The binder covers a patch of short helices and neighbouring loops on a bacterial HTH LysR-type domain-containing protein. The patch has a largely nonpolar centre with charged side chains around its rim. The binder is a nanobody, with residues numbered sequentially along each chain. All structures and binding changes here are computed predictions, not experimental observations.

Target sequence: MNLAQINYFLALCEAGTFTGAAAICGISQQSLSAAIRRLEHELGRPLFNRGRPVRLSPLGEAVKPHFDAILREIDKVHQLSSEHITHSGNDQGREADPSDGVTCARR

Starting binder: QVQLQESGGGLVQAGGSLRLSCAASGNISSIDFDGWYRQAPGKEREFVASISRKGRKFYADSVKGRFTISRDNAKNTVYLQMNSLKPEDTAVYYCAVIELYGGPDDGVDYYWGQGTQVTVSS

In silico complex, binder last:
């Protein structure tokens, strides 16, 4: 299981079709379908019911909020990296100073 | 029927930031997704980011963590915040509207803006 598969799962939820999901992810429909099939194989059950539009299976419904949460946490990590490159997370022998923000950590 | 106007491109040094805007007008009630694509000289147009009407965001691996797509529904405007820019980000950036057809055909239509140049110098 990897983050790309989770992204493609959520894209398919949003688009309702494999062609649409591939378009919004910027990959071929073939690559998206293969990634979804691989994820379903690892979980041992389908995540989507076959049909048009594509719908979540019972397992798909159950895992979707967890996949949403995983991606939200990844986004938080990227946001922290982008916002605080020069002063995030430095606590090496120095107390936080509210007026300084986080400060001083970067060498 | 959708008309797109990009703005915010320009010249910036590596490590710098730019914010692109794309204002949509015309028949905007059918918009399913907005996206940003880019095309470097001699290369094919490539996906950068997309956002759904519900706010779900998707990114190419090469920009994830550095670029942020967002939408202001009141202004019908999509933004691309580009941080930590690299020379390899140099390209013409295109705003797109992505319309999905339901039913048996699974069609996808793209409506493109004119493009805005982004140049990142080393």
């Amino acid at each position: 299981m990897n983050l790309a598969q989770i992204n493609y799962f959520l894209a398919l939820c949003e688009a309702g079709t494999f062609t649409g999901a591939a378009a919004i992810c910027g990959i071929s429909q073939q690559s998206l379908s293969a990634a979804i099939r691989r994820l379903e194989h690892e979980l041992g059950r389908p995540l989507f019911n076959r049909g048009r539009p594509v719908r979540l299976s019972p397992l798909g419904e159950a895992v979707k909020p967890h996949f949403d949460a995983i991606l939200r946490e990844i986004d938080k990590v990227h946001q922290l990296s982008s916002e605080h490159i020069t002063h995030s997370g430095n606590d090496q022998g120095r107390e936080a100073d509210p007026s300084d923000g986080v400060t001083c950590a970067r060498r | 029927q959708v008309q797109l106007q990009e703005s915010g491109g320009g010249l910036v040094q590596a490590g710098g930031s730019l914010r692109l805007s794309c204002a949509a007008s015309g028949n905007i009630s059918s918009i399913d997704f907005d996206g940003w694509y880019r095309q470097a000289p001699g290369k094919e147009r490539e996906f950068v980011a997309s956002i759904s009407r519900k706010g779900r965001k998707f990114y190419a691996d090469s920009v994830k963590g550095r670029f942020t797509i967002s939408r202001d529904n009141a202004k019908n405007t999509v933004y691309l915040q580009m941080n930590s820019l690299k020379p390899e980000d140099t390209a013409v950036y295109y705003c797109a509207v992505i319309e999905l057809y339901g039913g048996p055909d699974d069609g996808v239509d793209y409506y493109w803006g004119q493009g805005t140049q982004v140049t990142v110098s080393s």

At the outset, binder Phe33, Phe47 and Phe58 surround target Ile24. In the binder's CDR2 loop, Ser52 hydrogen-bonds to target Glu14 and Arg56 forms a salt bridge with target Asp68, while CDR3 stretches from target Ala15 and Ala23 to Arg52. Each mutant carries replacements in the binder and is compared with the template, the best design so far.

Q: Quick check on Phe33 to Pro with Phe58 to Tyr: predicted gain, loss or wash?

A: A wash, so the template stays. In CDR1, Pro33 gives up the ring's packing on target Glu14 and Ile24. In CDR2, Tyr58 keeps target Ala11, Ile24 and Cys25 and trades Leu10 for Asn7. New hydrogen bonds from the backbone of binder Arg53 and Lys54 to target Glu14 may offset the losses.

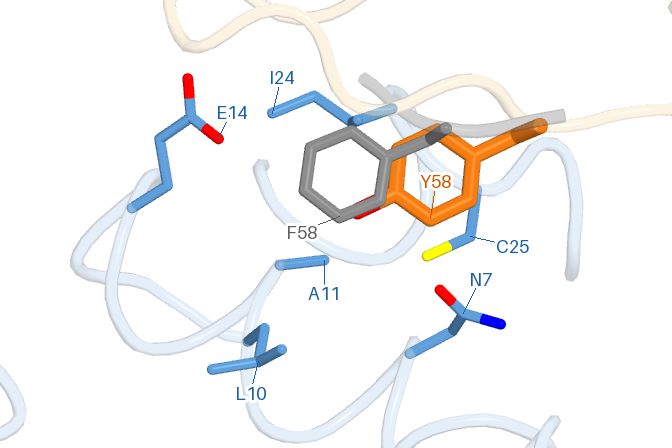
Phe58 to Tyr near target Asn7, Leu10, Ala11, Ile24 and Cys25, with the old side chain gray, the new one orange and target residues blue. Each close-up shows one of several predicted models, with close polar atoms joined by dashes; the description keeps to bonds found in a majority of the models.

Q: Is Phe33 to Leu with Arg56 to Lys predicted to be affinity-enhancing, affinity-reducing or neutral?

A: Strongly affinity-reducing. In the template, Phe33 lies against target Glu14 and Ile24, and Arg56 against Leu10, Glu14 and Asp68. The mutant cannot be placed reliably on the target, so there are no new contacts to explain the drop.

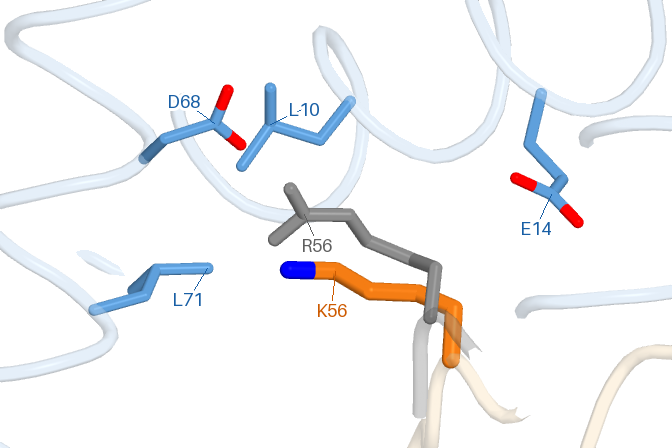
Arg56 to Lys near target Leu10, Glu14, Asp68 and Leu71.

Q: Is predicted binding diminished by Lys54 to Ser with Glu99 to Arg?

A: No, it is about the same, and the template stays. In CDR2, Lys54 only grazes target Glu14, whereas the serine hydroxyl hydrogen-bonds to it. Position 99 in CDR3 makes no lasting contact with either charge. The binder shifts, with no net benefit.

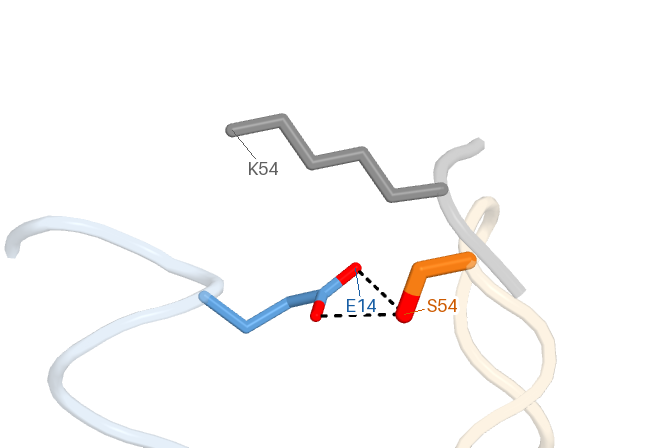
Lys54 to Ser beside target Glu14.

Q: With Ser29 to Asp and Gly102 to Ile, is the mutant a tighter or looser predicted binder than the template?

A: Tighter, and both replacements enter the template. In CDR3, Gly102 has no side chain to offer, but isoleucine rests on target loop residues Thr17, Arg52 and Pro53. The backbone of binder Gly103 also gains a hydrogen bond to target Arg52. Position 29 in CDR1 stays out of contact, so the added nonpolar packing is the likelier cause, though it is not tested alone.

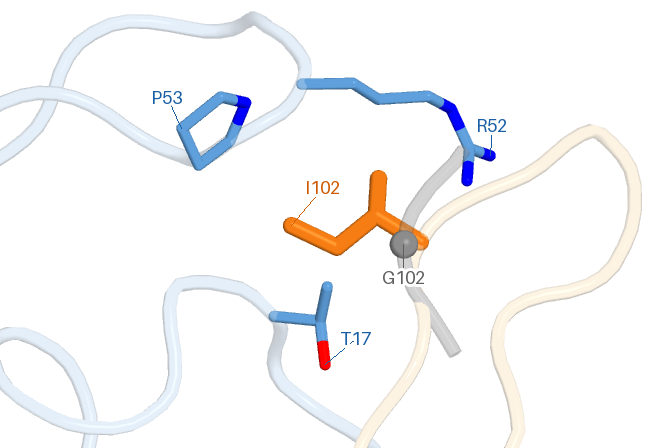
Gly102 to Ile near target Thr17, Arg52 and Pro53.

Q: Does Lys54 to Ser with Ile102 to Gly impair predicted binding?

A: Yes, it is impaired. Ser54 again hydrogen-bonds to target Glu14, while glycine surrenders the packing on target Thr17, Arg52 and Pro53. That loss may contribute, but the paired replacements leave the cause open.

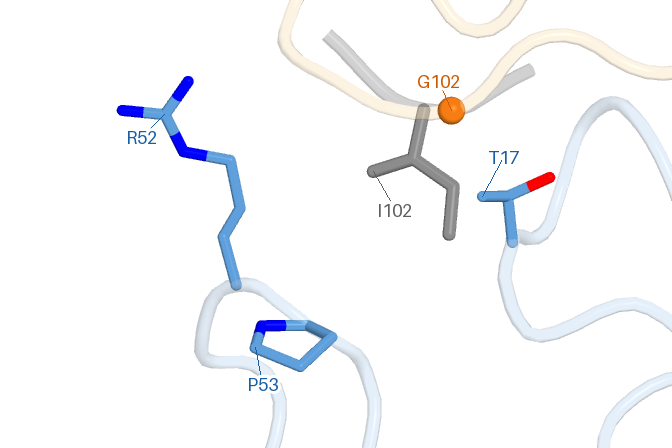
Ile102 to Gly near target Thr17, Arg52 and Pro53.

Q: Lys54 to Asn with Asp106 to Gln: gain, loss or wash in predicted binding?

A: A large loss. Asn54, like lysine, only brushes target Glu14. In CDR3, neutral Gln106 still meets target Thr17 but cannot keep aspartate's salt bridge to target Arg52. The binder moves and its Ile102 loses that arginine too, suggesting that the charge helps position the loop.

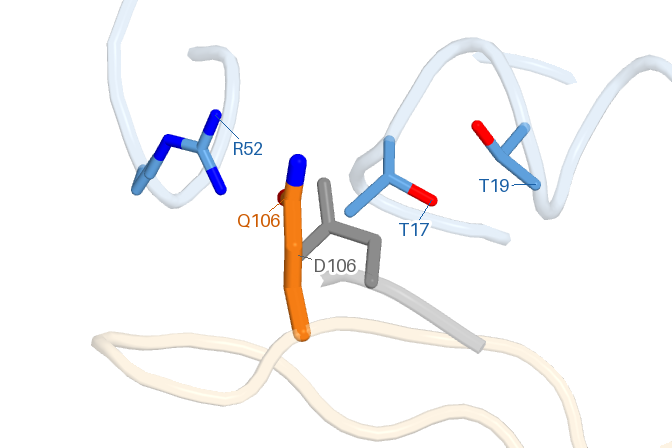
Asp106 to Gln near target Thr17, Thr19 and Arg52.

Q: How does Arg53 to Tyr with Lys57 to Arg classify in the prediction: enhancing, reducing or neutral?

A: Neutral, leaving the template unchanged. Both sit in CDR2. Position 53 has no stable target contact before or after, and Arg57 loses only lysine's faint touch on target Asn7. Such peripheral side chains probably have little to add.

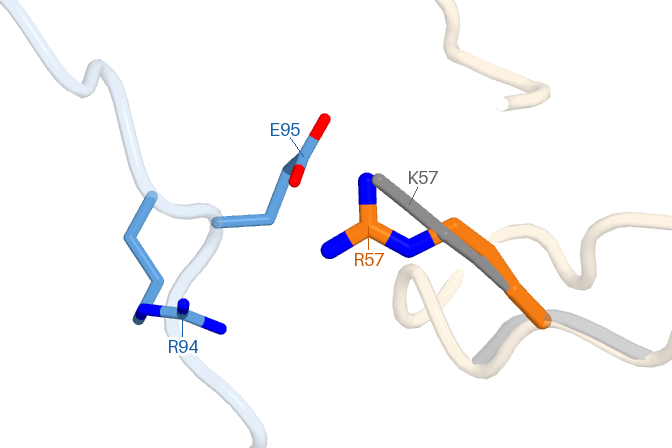
Lys57 to Arg with target Arg94 and Glu95, the old binder overlaid on the new pose.

Q: Is modelled binding diminished by Phe58 to Leu with Pro104 to Leu?

A: Yes, greatly. Leu58 keeps target Ile24 and Cys25 but swaps Ala11 for Asn7, and Leu104 in CDR3 loses proline's light touch on target Arg52. The binder shifts, and its framework residue Phe47 leaves target Ile24. The central patch may need a broad ring, or the loop may need proline's rigidity.

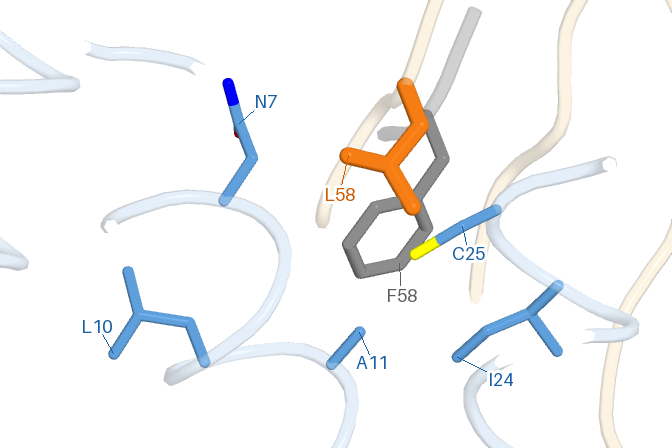
Phe58 to Leu near target Asn7, Leu10, Ala11, Ile24 and Cys25.

Q: Relative to the template, is Ile102 to Ser with Val108 to Tyr expected to bind more tightly or more loosely?

A: Far more loosely. Small, polar Ser102 loses target Thr17, Arg52 and Pro53, while Tyr108 in CDR3 meets the same target Thr19 and Ala23 that valine does. Binder Gly103 and Asp106 both lose their bonds to target Arg52, so the pair seems to unsettle the loop.

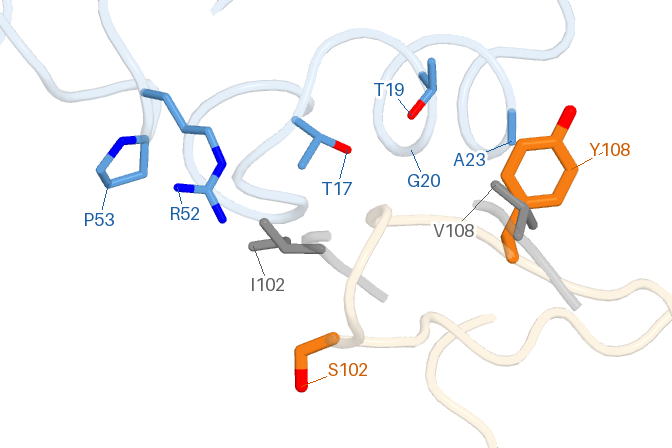
Val108 to Tyr and Ile102 to Ser near target Thr17, Thr19, Ala23, Arg52 and Pro53.

Q: Does Ile31 to Asp with Ile102 to Gly impair computed binding?

A: No, it is left about intact, and the template stays. Position 31 in CDR1 is out of contact either way, and Gly102 again abandons target Thr17, Arg52 and Pro53. The contacts do not explain why this passes without penalty. The value of Ile102 may depend on the rest of the binder.

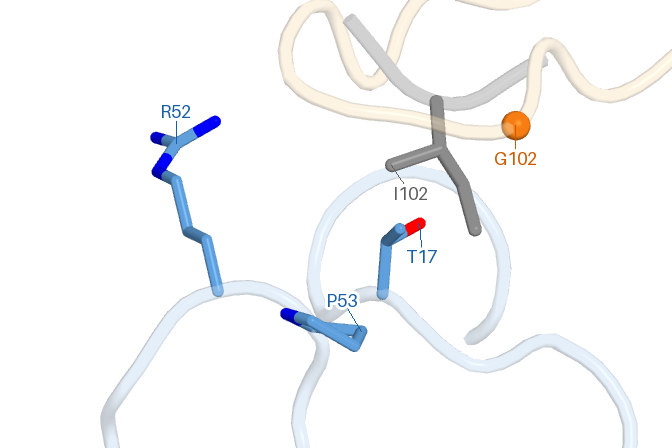
Ile102 to Gly beside target Thr17, Arg52 and Pro53.

Q: Quick check on Phe33 to Ser with Leu100 to Arg: predicted gain, loss or wash?

A: A loss. Ser33 leaves target Glu14 and scarcely reaches Ile24. In CDR3, Leu100 covers target Ala15 and Gly20, whereas Arg100 only skims Ala15. The binder shifts, gaining contact with target Glu14 through Lys54 but loosening at Phe47 and Ile102. Polar side chains probably suit this nonpolar centre poorly.

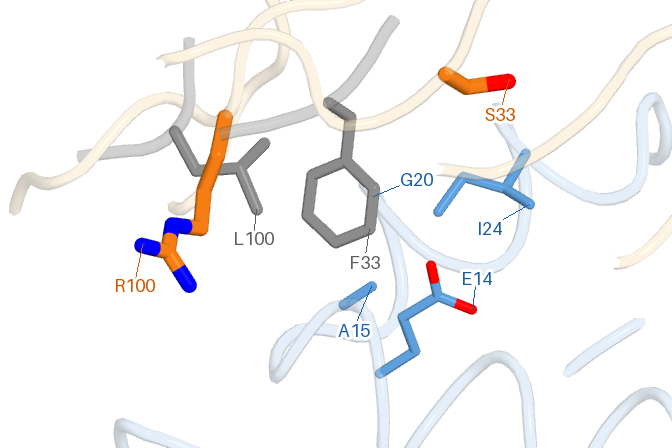
Leu100 to Arg and Phe33 to Ser near target Glu14, Ala15, Gly20 and Ile24.

Q: Would Lys54 to Asp with Leu100 to Phe be predicted to enhance affinity, reduce it or leave it alone?

A: To reduce it sharply. Phe100 keeps target Ala15 and Gly20 and adds Ile24. However, Asp54 brings a negative charge close to target Glu14, and binder Ser52 loses its hydrogen bond there. Repulsion is a plausible cause, though the bulkier ring may share the blame.

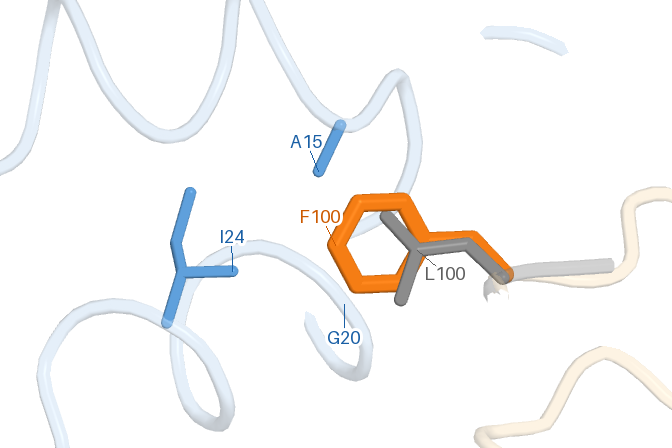
Leu100 to Phe near target Ala15, Gly20 and Ile24.

Q: Is predicted binding diminished by Arg56 to Val with Leu100 to Ile?

A: No, it is enhanced, and both replacements join the template. Val56 rests on target Glu14, giving up arginine's contact with Leu10 and salt bridge to Asp68. Ile100 covers target Ala15 and Gly20 as leucine does. Binder Ser50 and Ile98 now press on target Ile24, and binder Phe58 on target Leu10, so a snugger fit may outweigh the lost charge pair. Neither replacement can be credited alone.

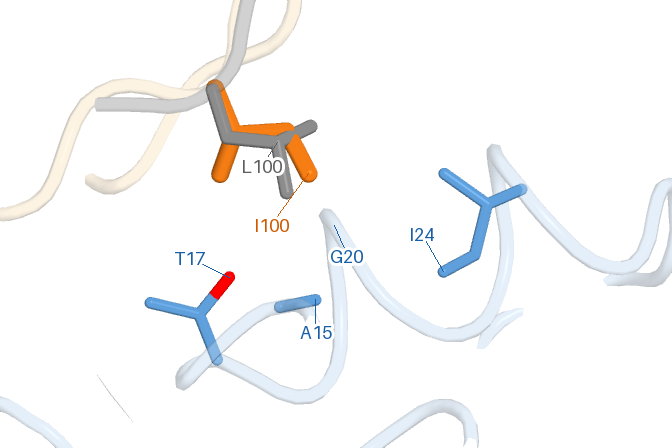
Leu100 to Ile near target Ala15, Thr17, Gly20 and Ile24, the old binder overlaid on the new pose.

Q: Does Phe33 to Leu with Ile100 to Thr give a tighter or looser predicted binder than the template?

A: Much looser. Leu33 retains target Ile24 but loses Glu14 and Ala15, and Thr100 holds only target Gly20. The binder shifts, drawing its Phe47 away from target Ile24 and Cys25. New backbone hydrogen bonds to target Glu14 apparently cannot make up for the thinner packing.

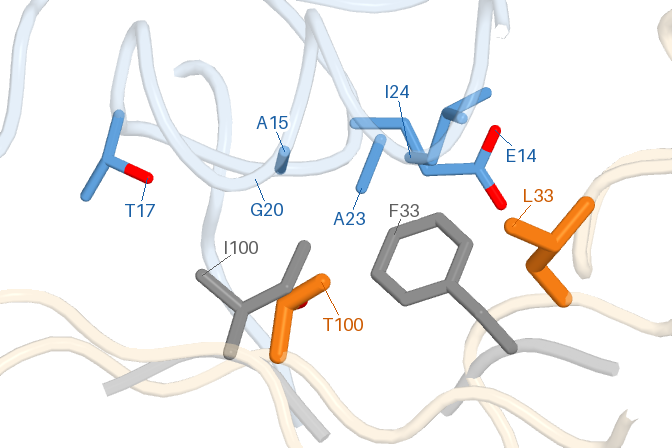
Ile100 to Thr and Phe33 to Leu near target Glu14, Ala15, Gly20 and Ile24.

Q: Does Lys54 to Val with Lys57 to Asn impair modelled binding?

A: Yes, severely. Val54 grazes target Glu14 just as lysine does, and position 57 goes from no stable contact to brushing target Asp75. These small differences do not account for the result.

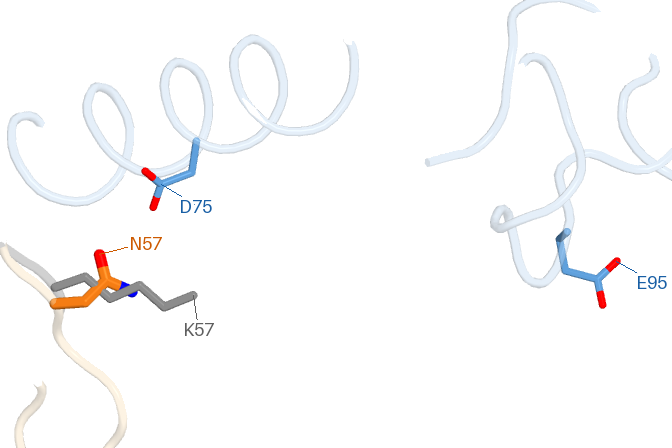
Lys57 to Asn with target Asp75 and Glu95.

Q: Phe33 to Tyr with Ile100 to Thr: predicted gain, loss or wash?

A: A large loss. Tyr33 keeps target Glu14 and Ile24 and hydrogen-bonds to the Glu14 backbone, but both new residues let go of target Ala15. The binder shifts, and its Ile98 leaves target Ile24. Both Thr100 mutants fare badly, hinting that threonine is too small or polar here, although each also alters Phe33.

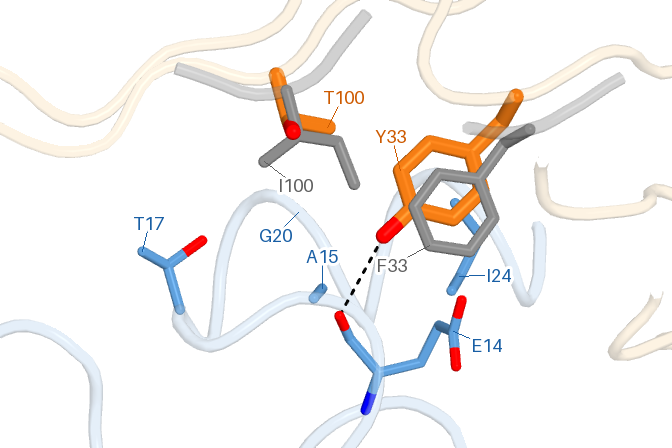
Phe33 to Tyr and Ile100 to Thr near target Glu14, Ala15, Gly20 and Ile24.

Q: Classify the predicted effect of Lys54 to Ser with Val56 to Arg: enhancing, reducing or neutral?

A: Neutral, so the template stays. Ser54 hydrogen-bonds to target Glu14. Where valine meets only Glu14, Arg56 also reaches target Leu10 and forms salt bridges with Glu14 and Asp68. Its charge lies near target Lys64, however, which may cancel the benefit.

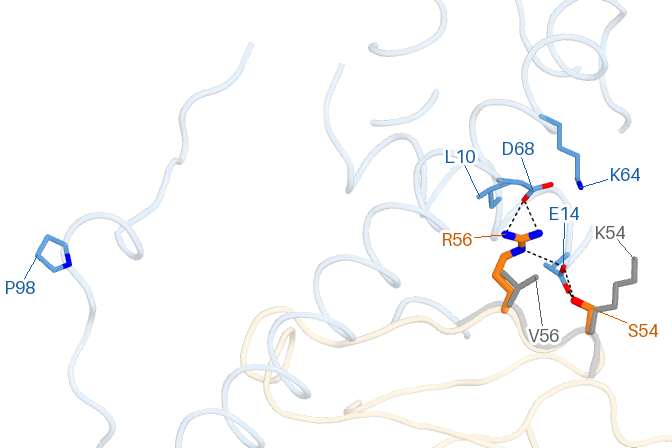
Val56 to Arg and Lys54 to Ser near target Leu10, Glu14, Lys64 and Asp68.

Q: Is predicted binding diminished by Lys54 to Ser with Val56 to Tyr?

A: No, it is enhanced, and both replacements are kept. Ser54 again bonds to target Glu14. Tyr56 extends beyond valine's reach to lie across target Leu10, Glu14 and Asp68, and hydrogen-bonds to Lys64 and Asp68. The previous mutant differs only at position 56, so tyrosine accounts for the advantage over it, probably because a neutral hydroxyl can partner both charges.

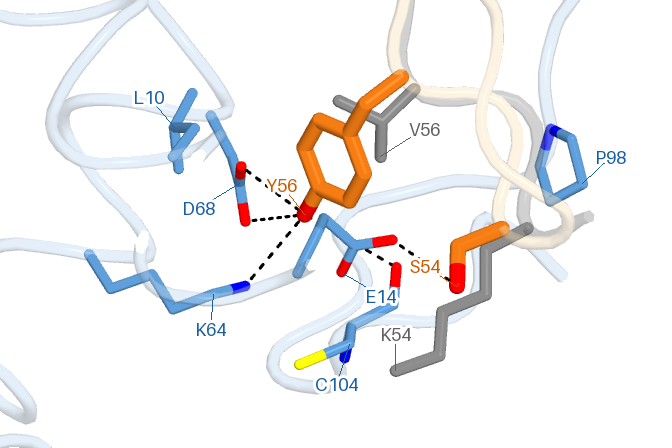
Val56 to Tyr and Lys54 to Ser near target Leu10, Glu14, Lys64 and Asp68.

This mutant is the best design overall, with a confidently modelled interface and far better predicted binding than the start. It carries Ser29 to Asp, Lys54 to Ser, Arg56 to Tyr, Leu100 to Ile and Gly102 to Ile.

Final binder: QVQLQESGGGLVQAGGSLRLSCAASGNIDSIDFDGWYRQAPGKEREFVASISRSGYKFYADSVKGRFTISRDNAKNTVYLQMNSLKPEDTAVYYCAVIEIYIGPDDGVDYYWGQGTQVTVSS

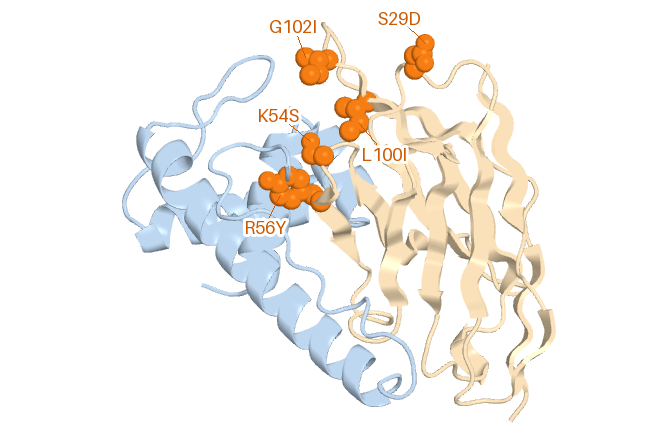
The whole final complex, with the target pale blue, the binder pale orange and side chains that differ from the start as orange spheres.

For this target, the predictions favor broad nonpolar cover of the central helices: binder Phe33, Phe47 and Phe58 around target Ile24, and binder Ile100 over target Ala15 and Gly20. At the charged rim they favor neutral hydroxyls, with binder Ser52 and Ser54 bonding to target Glu14 and binder Tyr56 bridging target Lys64 and Asp68. Serine at 54 brings no gain in its other pairings, so its own share is uncertain.

Against the target loops, the predictions lean toward a nonpolar Ile102 in the binder, though one mutant does without it. They also favor keeping binder Asp106, even though its salt bridge to target Arg52 is absent from the final model.

With the caution that every replacement comes paired, the predictions argue against a negative charge at binder position 54, polar side chains at 100, and leucine in place of the rings at 33 and 58.